# A helical minibinder on the strands of an RNA-binding protein

The surface covered by the binder belonged to an RNA-binding protein from Paracoccaceae, possibly a single domain of it. Its strands presented a small hydrophobic patch next to polar side chains and an arginine, while an acidic loop near the C terminus formed one edge.

Target sequence: MAETPEPQALRLDKWLFHIRAFKTRGLAAARIEGGGVRVNGQPVRKPGRSIRPGDQITLSAKGQLRALRVIGLGVRRGPASEAQALYEDLDEG

Starting minibinder, 86 residues: MSKKDRKRAKKLMKRAIKIFDKVEAKRGKGADKEHEEGMKLLREVYEIYTPEMKKHLIDYMQDVAEAAPNKDFKKLIEEFKRKLAQ

The two are predicted to dock like this:
């Protein structure tokens, strides 16, 4: 089946939802607004912050500190394997 | 990091985040003991983390310090920055 084109930039809250870091987009937005996210070392509190492939995300949530590189933006919140293809976990290597 | 080191760092970091979430909730008021306990854990995490992860740890610590200022915690941030720069 054909996939829709992947966007060139995506809102941070939506991307965190696509990668399954949060069960809902609203939870992702809440964490961003709460100060748990940095993009390329810069604190970000706006859920609508645009991110692009190559960006690095620092996320503190759910008792975890995650360092992620954005690989893809995704066109939807898909299954776990699809979500895992959208980022590289920097603490694994 | 080895698989063993990664597991240990995750466990320590989970404990540290739990402590600092509570410290941040009260903006650091009456939290000297919690700060000291959390800093102890972050020292252990720092020794395990790769240089790349140390950068992200320092970023996290700066966010904690902004929300719950503490003199000793700020000193620890500067210590970690100095060590990483070497």
């Amino acid at each position: 089946m054909a996939e829709t084109p992947e966007p060139q930039a995506l809102r941070l809250d939506k991307w965190l939802f696509h990668i399954r870091a949060f069960k809902t987009r609203g939870l992702a937005a809440a964490r961003i607004e709460g100060g748990g996210v940095r993009v390329n070392g810069q604190p970000v509190r706006k859920p609508g912050r645009s991110i692009r492939p190559g960006d690095q995300i620092t996320l503190s949530a759910k008792g975890q500190l995650r360092a992620l590189r954005v690989i893809g933006l995704g066109v939807r919140r898909g299954p776990a394997s699809e979500a895992q293809a959208l980022y590289e976990d920097l603490d694994e290597g | 990091m080895s698989k063993k080191d990664r597991k240990r760092a995750k466990k320590l970091m989970k404990r540290a985040i739990k402590i600092f979430d509570k410290v941040e909730a009260k903006r650091g008021k009456g939290a000297d003991k919690e700060h000291e306990e959390g800093m102890k854990l972050l020292r252990e995490v720092y020794e395990i983390y790769t240089p790349e992860m140390k950068k992200h740890l320092i970023d996290y610590m700066q966010d904690v310090a902004e929300a719950a200022p503490n003199k000793d915690f700020k000193k620890l941030i500067e210590e970690f920055k100095r060590k990483l720069a070497q």

All structures and binding outcomes described here were computed, not measured.

At the start, binder helix 1 laid M13, K14 and I17 over target G63, Q64 and L65, and its R6 formed salt bridges with target D91 and E92. From helix 3, M53, H56, L57 and Y60 covered target T58, S60, L65 and A67, while binder D59 and D63 paired with target R38. Each step mutated the template, meaning the best design up to that point.

## Helix 3 over the strands

Step 1, E52->M + Y60->V, was predicted to impair binding severely. Binder Y60 had rested on target S60 and L65, whereas binder E52 only grazed target Q56 and L90. The mutant could not be placed reliably on the target. Valine probably could not cover the same area as an aromatic ring, although the two mutations were not separated.

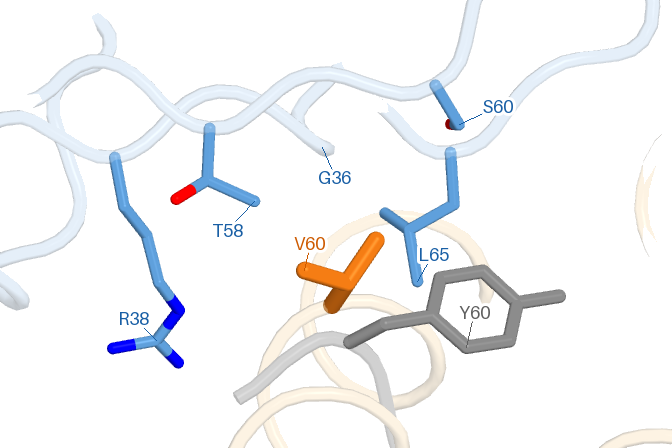
Binder Y60->V near target T58, S60 and L65, with the old side chain gray, the new one orange and target residues blue. Throughout, dashed lines are the polar contacts of just the one model drawn; only those that persist from model to model count as bonds in the text.

In step 2, M53->Y also greatly impaired predicted binding. Methionine had fitted against target A67 and D91, and no dependable binding arrangement emerged with tyrosine. A rigid, bulky ring may have been a poor substitute for a flexible chain in this space.

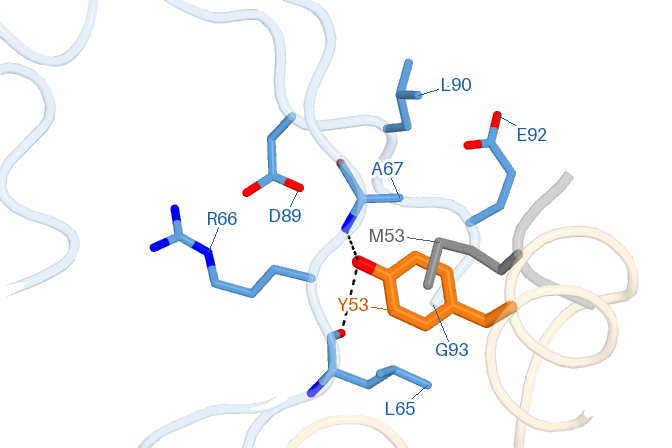
Binder M53->Y beside target L65, A67 and L90.

E52->V, in step 3, was predicted to impair binding. The glutamate's faint contacts with target Q56 and L90 gave way to no lasting contact. Although binder D63 gained contact with target G36, binder R6 lost its packing against target E92, binder M53 left target A67, and binder H56 lost its hydrogen bond to target T58. The cost may therefore have come from unsettling other contacts.

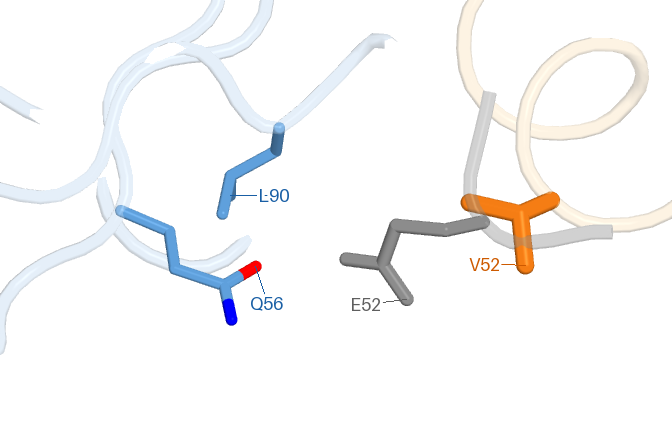
Binder E52->V with target Q56 and L90.

## Helix 1 and the acidic loop

Step 4 introduced K10->N, which impaired predicted binding. The lysine had merely brushed target Q64, yet the mutant's placement was uncertain. So faint a contact did not explain the result, though asparagine's low preference for helices could have contributed.

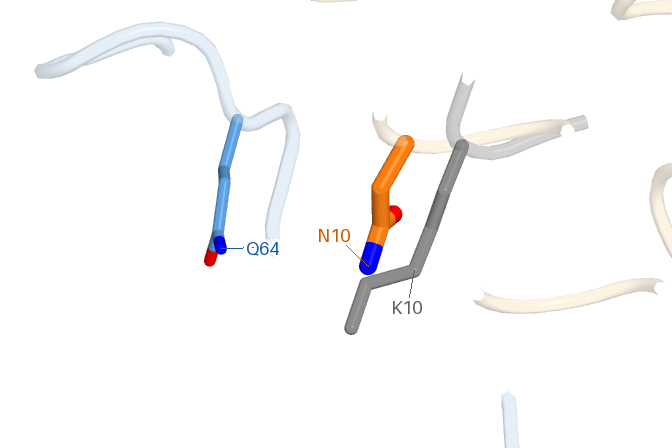
Binder K10->N near target Q64.

With R6->E in step 5, the prediction was again impaired binding. Arginine had formed salt bridges with target D91 and E92 and a hydrogen bond to the backbone of target D91. The glutamate variant gave no trustworthy complex, plausibly because it removed a hydrogen bond donor and set a negative charge against an acidic loop.

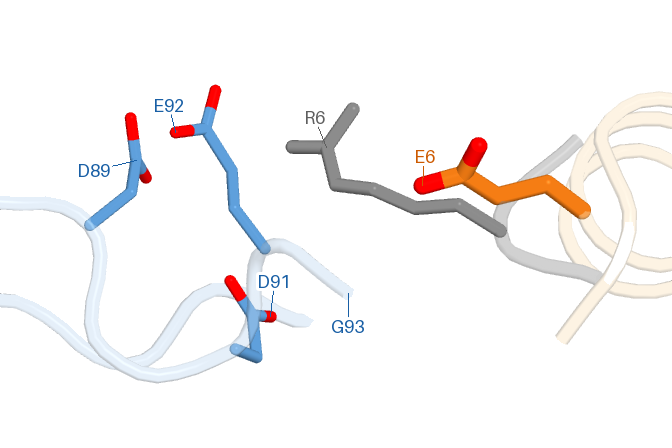
Binder R6->E beside target D89, D91 and E92.

## Helix 3 around target R38 and S60

Step 6, Q62->K, was predicted to improve binding greatly, and this design became the template. Both glutamine and lysine made only glancing contact with target R38, so direct contacts did not account for the gain. One possibility was that lysine stabilized helix 3 by pairing with binder D59 or E66, each about a turn away.

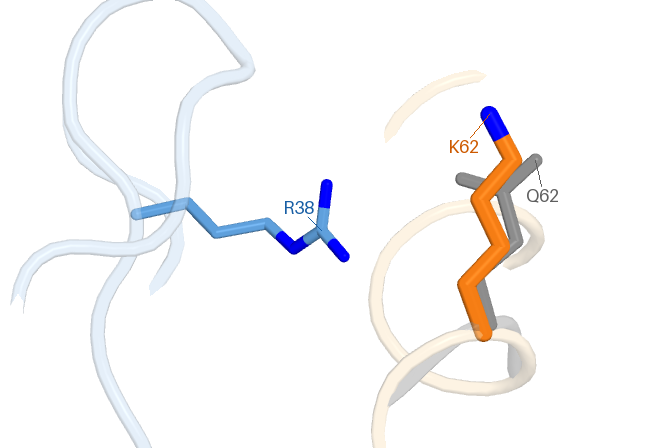
Binder Q62->K near target R38.

Y60->F in step 7 sharply impaired predicted binding. Tyrosine had lain against target S60 and L65, and with phenylalanine the binder had no well-defined position. Because only the hydroxyl was removed, a ring alone appeared insufficient, even though no hydrogen bond had been identified for that group.

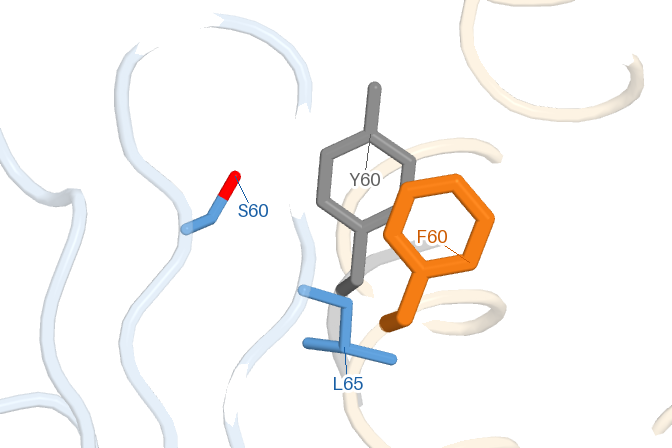
Binder Y60->F with target S60 and L65.

For step 8, D59->I, binding was predicted to be much impaired. Isoleucine lay against target R38 and G41 but gave up the aspartate's salt bridge to that arginine. The binder shifted, and helix 1 made new contacts, including a salt bridge from binder D21 to target R31. Isoleucine branches next to the backbone, a shape that may have seated helix 3 poorly. New contacts did not by themselves make a better design.

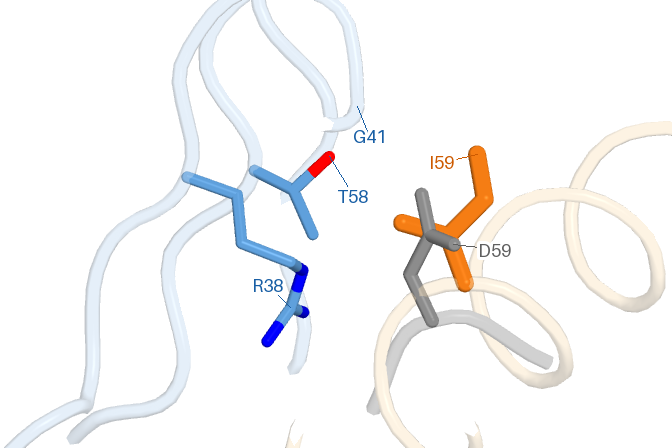
Binder D59->I beside target R38, G41 and T58.

Step 9, A67->K on the binder, left predicted binding about the same, and the template was retained. Alanine had made no persistent contact. Lysine formed a hydrogen bond to the backbone of target G34, and binder E52 gained one to target Q56. However, the lysine also approached target R31, where repulsion between positive charges may have cancelled the benefit.

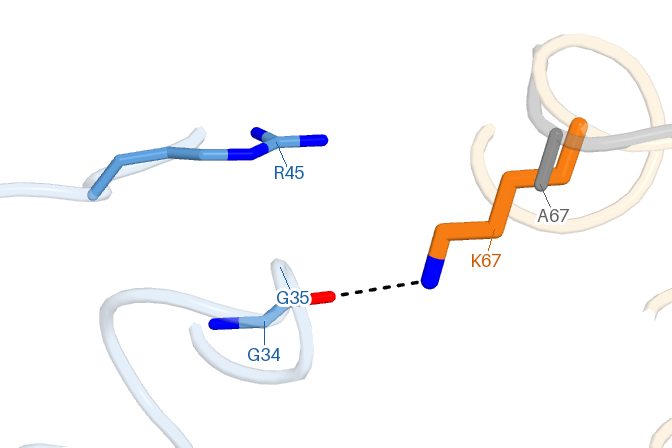
Binder A67->K near target G34, G35 and R45.

In step 10, D63->T was predicted to improve binding, and it joined K62 in the template. Threonine replaced the salt bridge to target R38 with a hydrogen bond. The arginine's other partners changed too: binder D59 exchanged its salt bridge for a backbone hydrogen bond, and binder E66 formed a new salt bridge. Binder H56 also gained a hydrogen bond to target Q56. A small, neutral, polar side chain seemed to allow a better network around the arginine.

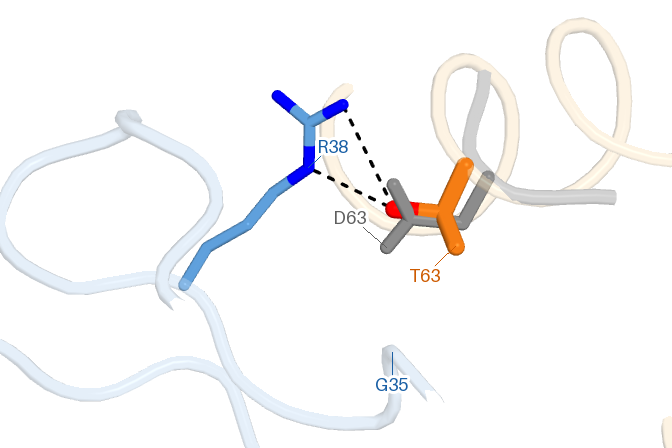
Binder D63->T with target G35 and R38.

## The span from target L90 to R38

Step 11 combined M53->R + T63->D and was predicted to impair binding heavily. Arginine kept contact with target D91 and bonded to its backbone, but lost methionine's contact with target A67. Aspartate touched target G36 and restored the salt bridge to target R38. The binder moved, separating its I17 from target L65 and its E52 from target L90, and breaking the bond from binder H56 to target Q56. Reversing step 10 probably cost something, but the arginine's share could not be isolated.

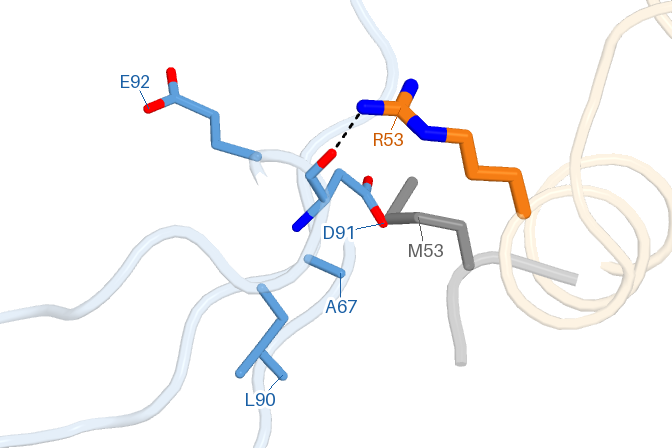
Binder M53->R beside target A67, L90, D91 and E92.

Step 12 paired E52->I + D59->L and improved predicted binding, so both mutations entered the template. Binder I52 rested on target L90, as the glutamate had in the preceding template. Binder L59 preserved the backbone hydrogen bond and packing with target R38 while extending to target G41, and binder H56 gained packing against target T58.

Better nonpolar contact was a plausible cause, but neither mutation could be credited alone. Leucine suits a helix better than the isoleucine of step 8, although the surrounding binder residues had also changed since then.

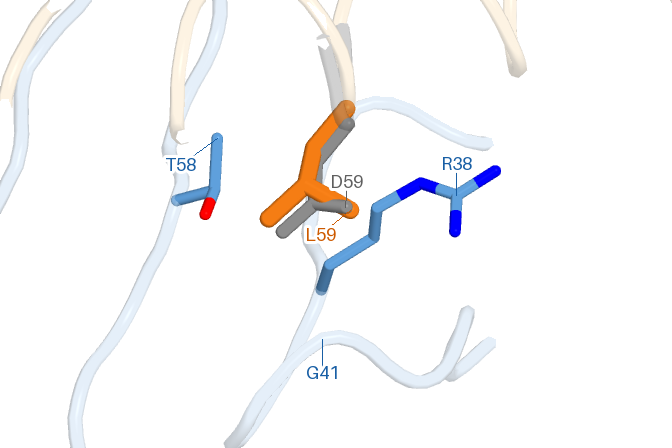
Binder D59->L with target R38, G41 and T58.

## Helix 2, behind the contact face

H35->F, in step 13, made no appreciable difference to predicted binding and was not carried forward. Neither side chain engaged the target consistently, which fitted the neutral result. Binder R6 lost its packing against target D91 without evident cost.

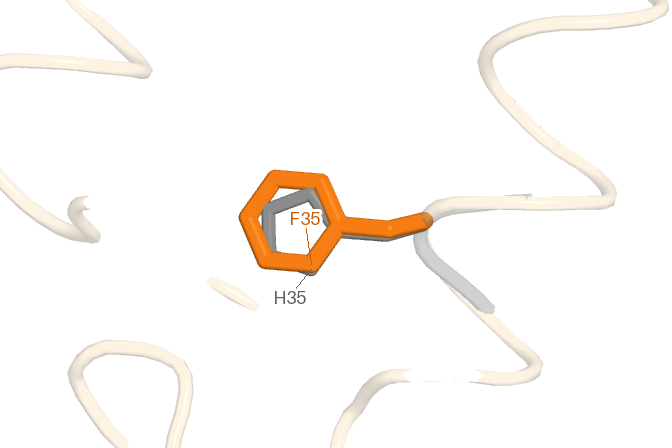
Binder H35->F, with no target residue close enough to be drawn.

## The polar partners of target D91 and R38

Step 14, K10->R + T63->N, was predicted to impair binding. Binder R10 turned a marginal contact with target D91 into a salt bridge. Binder N63 kept a hydrogen bond to target R38, leaned against it, and added a bond to the backbone of target G35. These added contacts did not explain the decline, and either mutation could have been responsible. In general, polar groups must shed water to pair, so extra bonds need not bring a net gain.

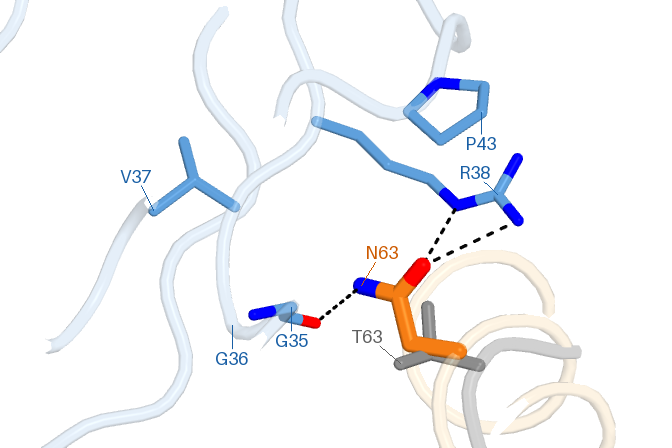
Binder T63->N near target G35, G36 and R38.

T63->I in step 15 brought a large predicted impairment of binding. Threonine had formed a hydrogen bond to target R38, whereas the isoleucine variant could not be positioned with confidence. Both residues branch next to the backbone, so the missing hydroxyl or the added bulk was the likelier cause.

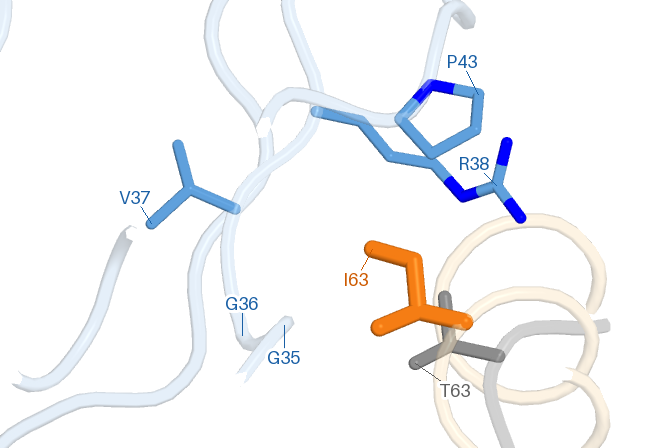
Binder T63->I near target G35, G36 and R38.

After L59->E in step 16, predicted binding was essentially unchanged, and leucine stayed in the template. Glutamate retained the backbone hydrogen bond to target R38 and the contact with target G41. It traded packing on the arginine for a salt bridge and also reached target T58. Since charged and nonpolar side chains fared alike, shape and reach seemed to matter more here than charge.

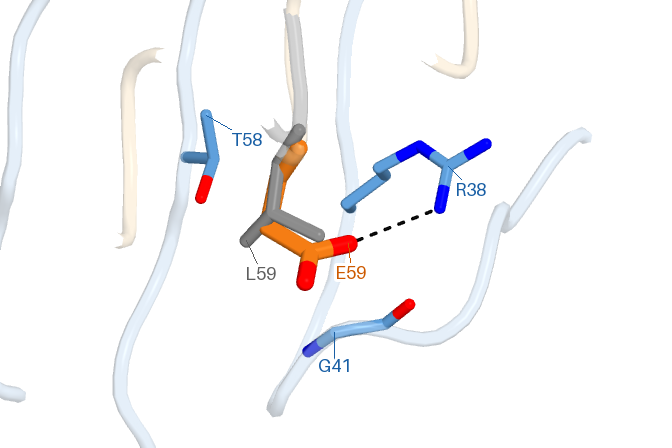
Binder L59->E beside target R38, G41 and T58.

## The interface as a whole

The best design came from step 12 and carried E52->I + D59->L + Q62->K + D63->T. It was predicted to bind far better than the starting design, with a confidently modelled interface.

Final sequence: MSKKDRKRAKKLMKRAIKIFDKVEAKRGKGADKEHEEGMKLLREVYEIYTPIMKKHLILYMKTVAEAAPNKDFKKLIEEFKRKLAQ

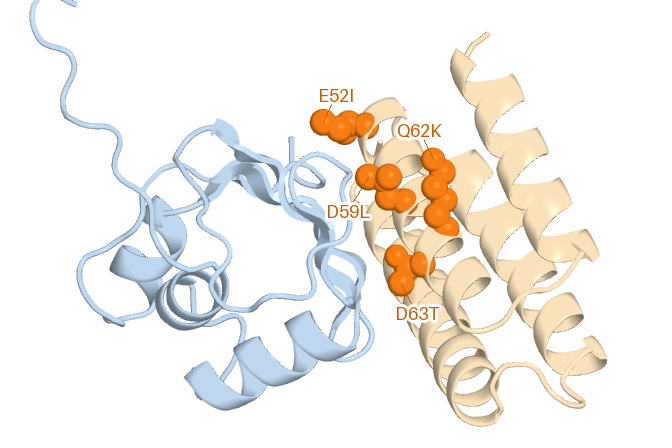
The whole final complex, with the target pale blue, the binder pale orange and the side chains that differ from the start as orange spheres.

The predictions favored a binder that covered target L65 with M13, I17, L57 and Y60, and target A67 with M53 and H56, the histidine also forming hydrogen bonds to target Q56 and T58. Of these binder positions only 53 and 60 were varied, and they favored flexible methionine and tyrosine complete with its hydroxyl. Toward the acidic loop, binder position 6 favored arginine over glutamate, and position 10 did best as lysine.

Around target R38, the predictions favored small, polar threonine at binder position 63, leucine or glutamate at 59, and lysine at 62, although that lysine hardly met the target. Isoleucine at binder position 52 suited target L90, at least alongside binder L59. The predictions argued against a bulky ring at binder position 53, isoleucine at 59 or 63, a negative charge at 6, and the assumption that another salt bridge or hydrogen bond must help.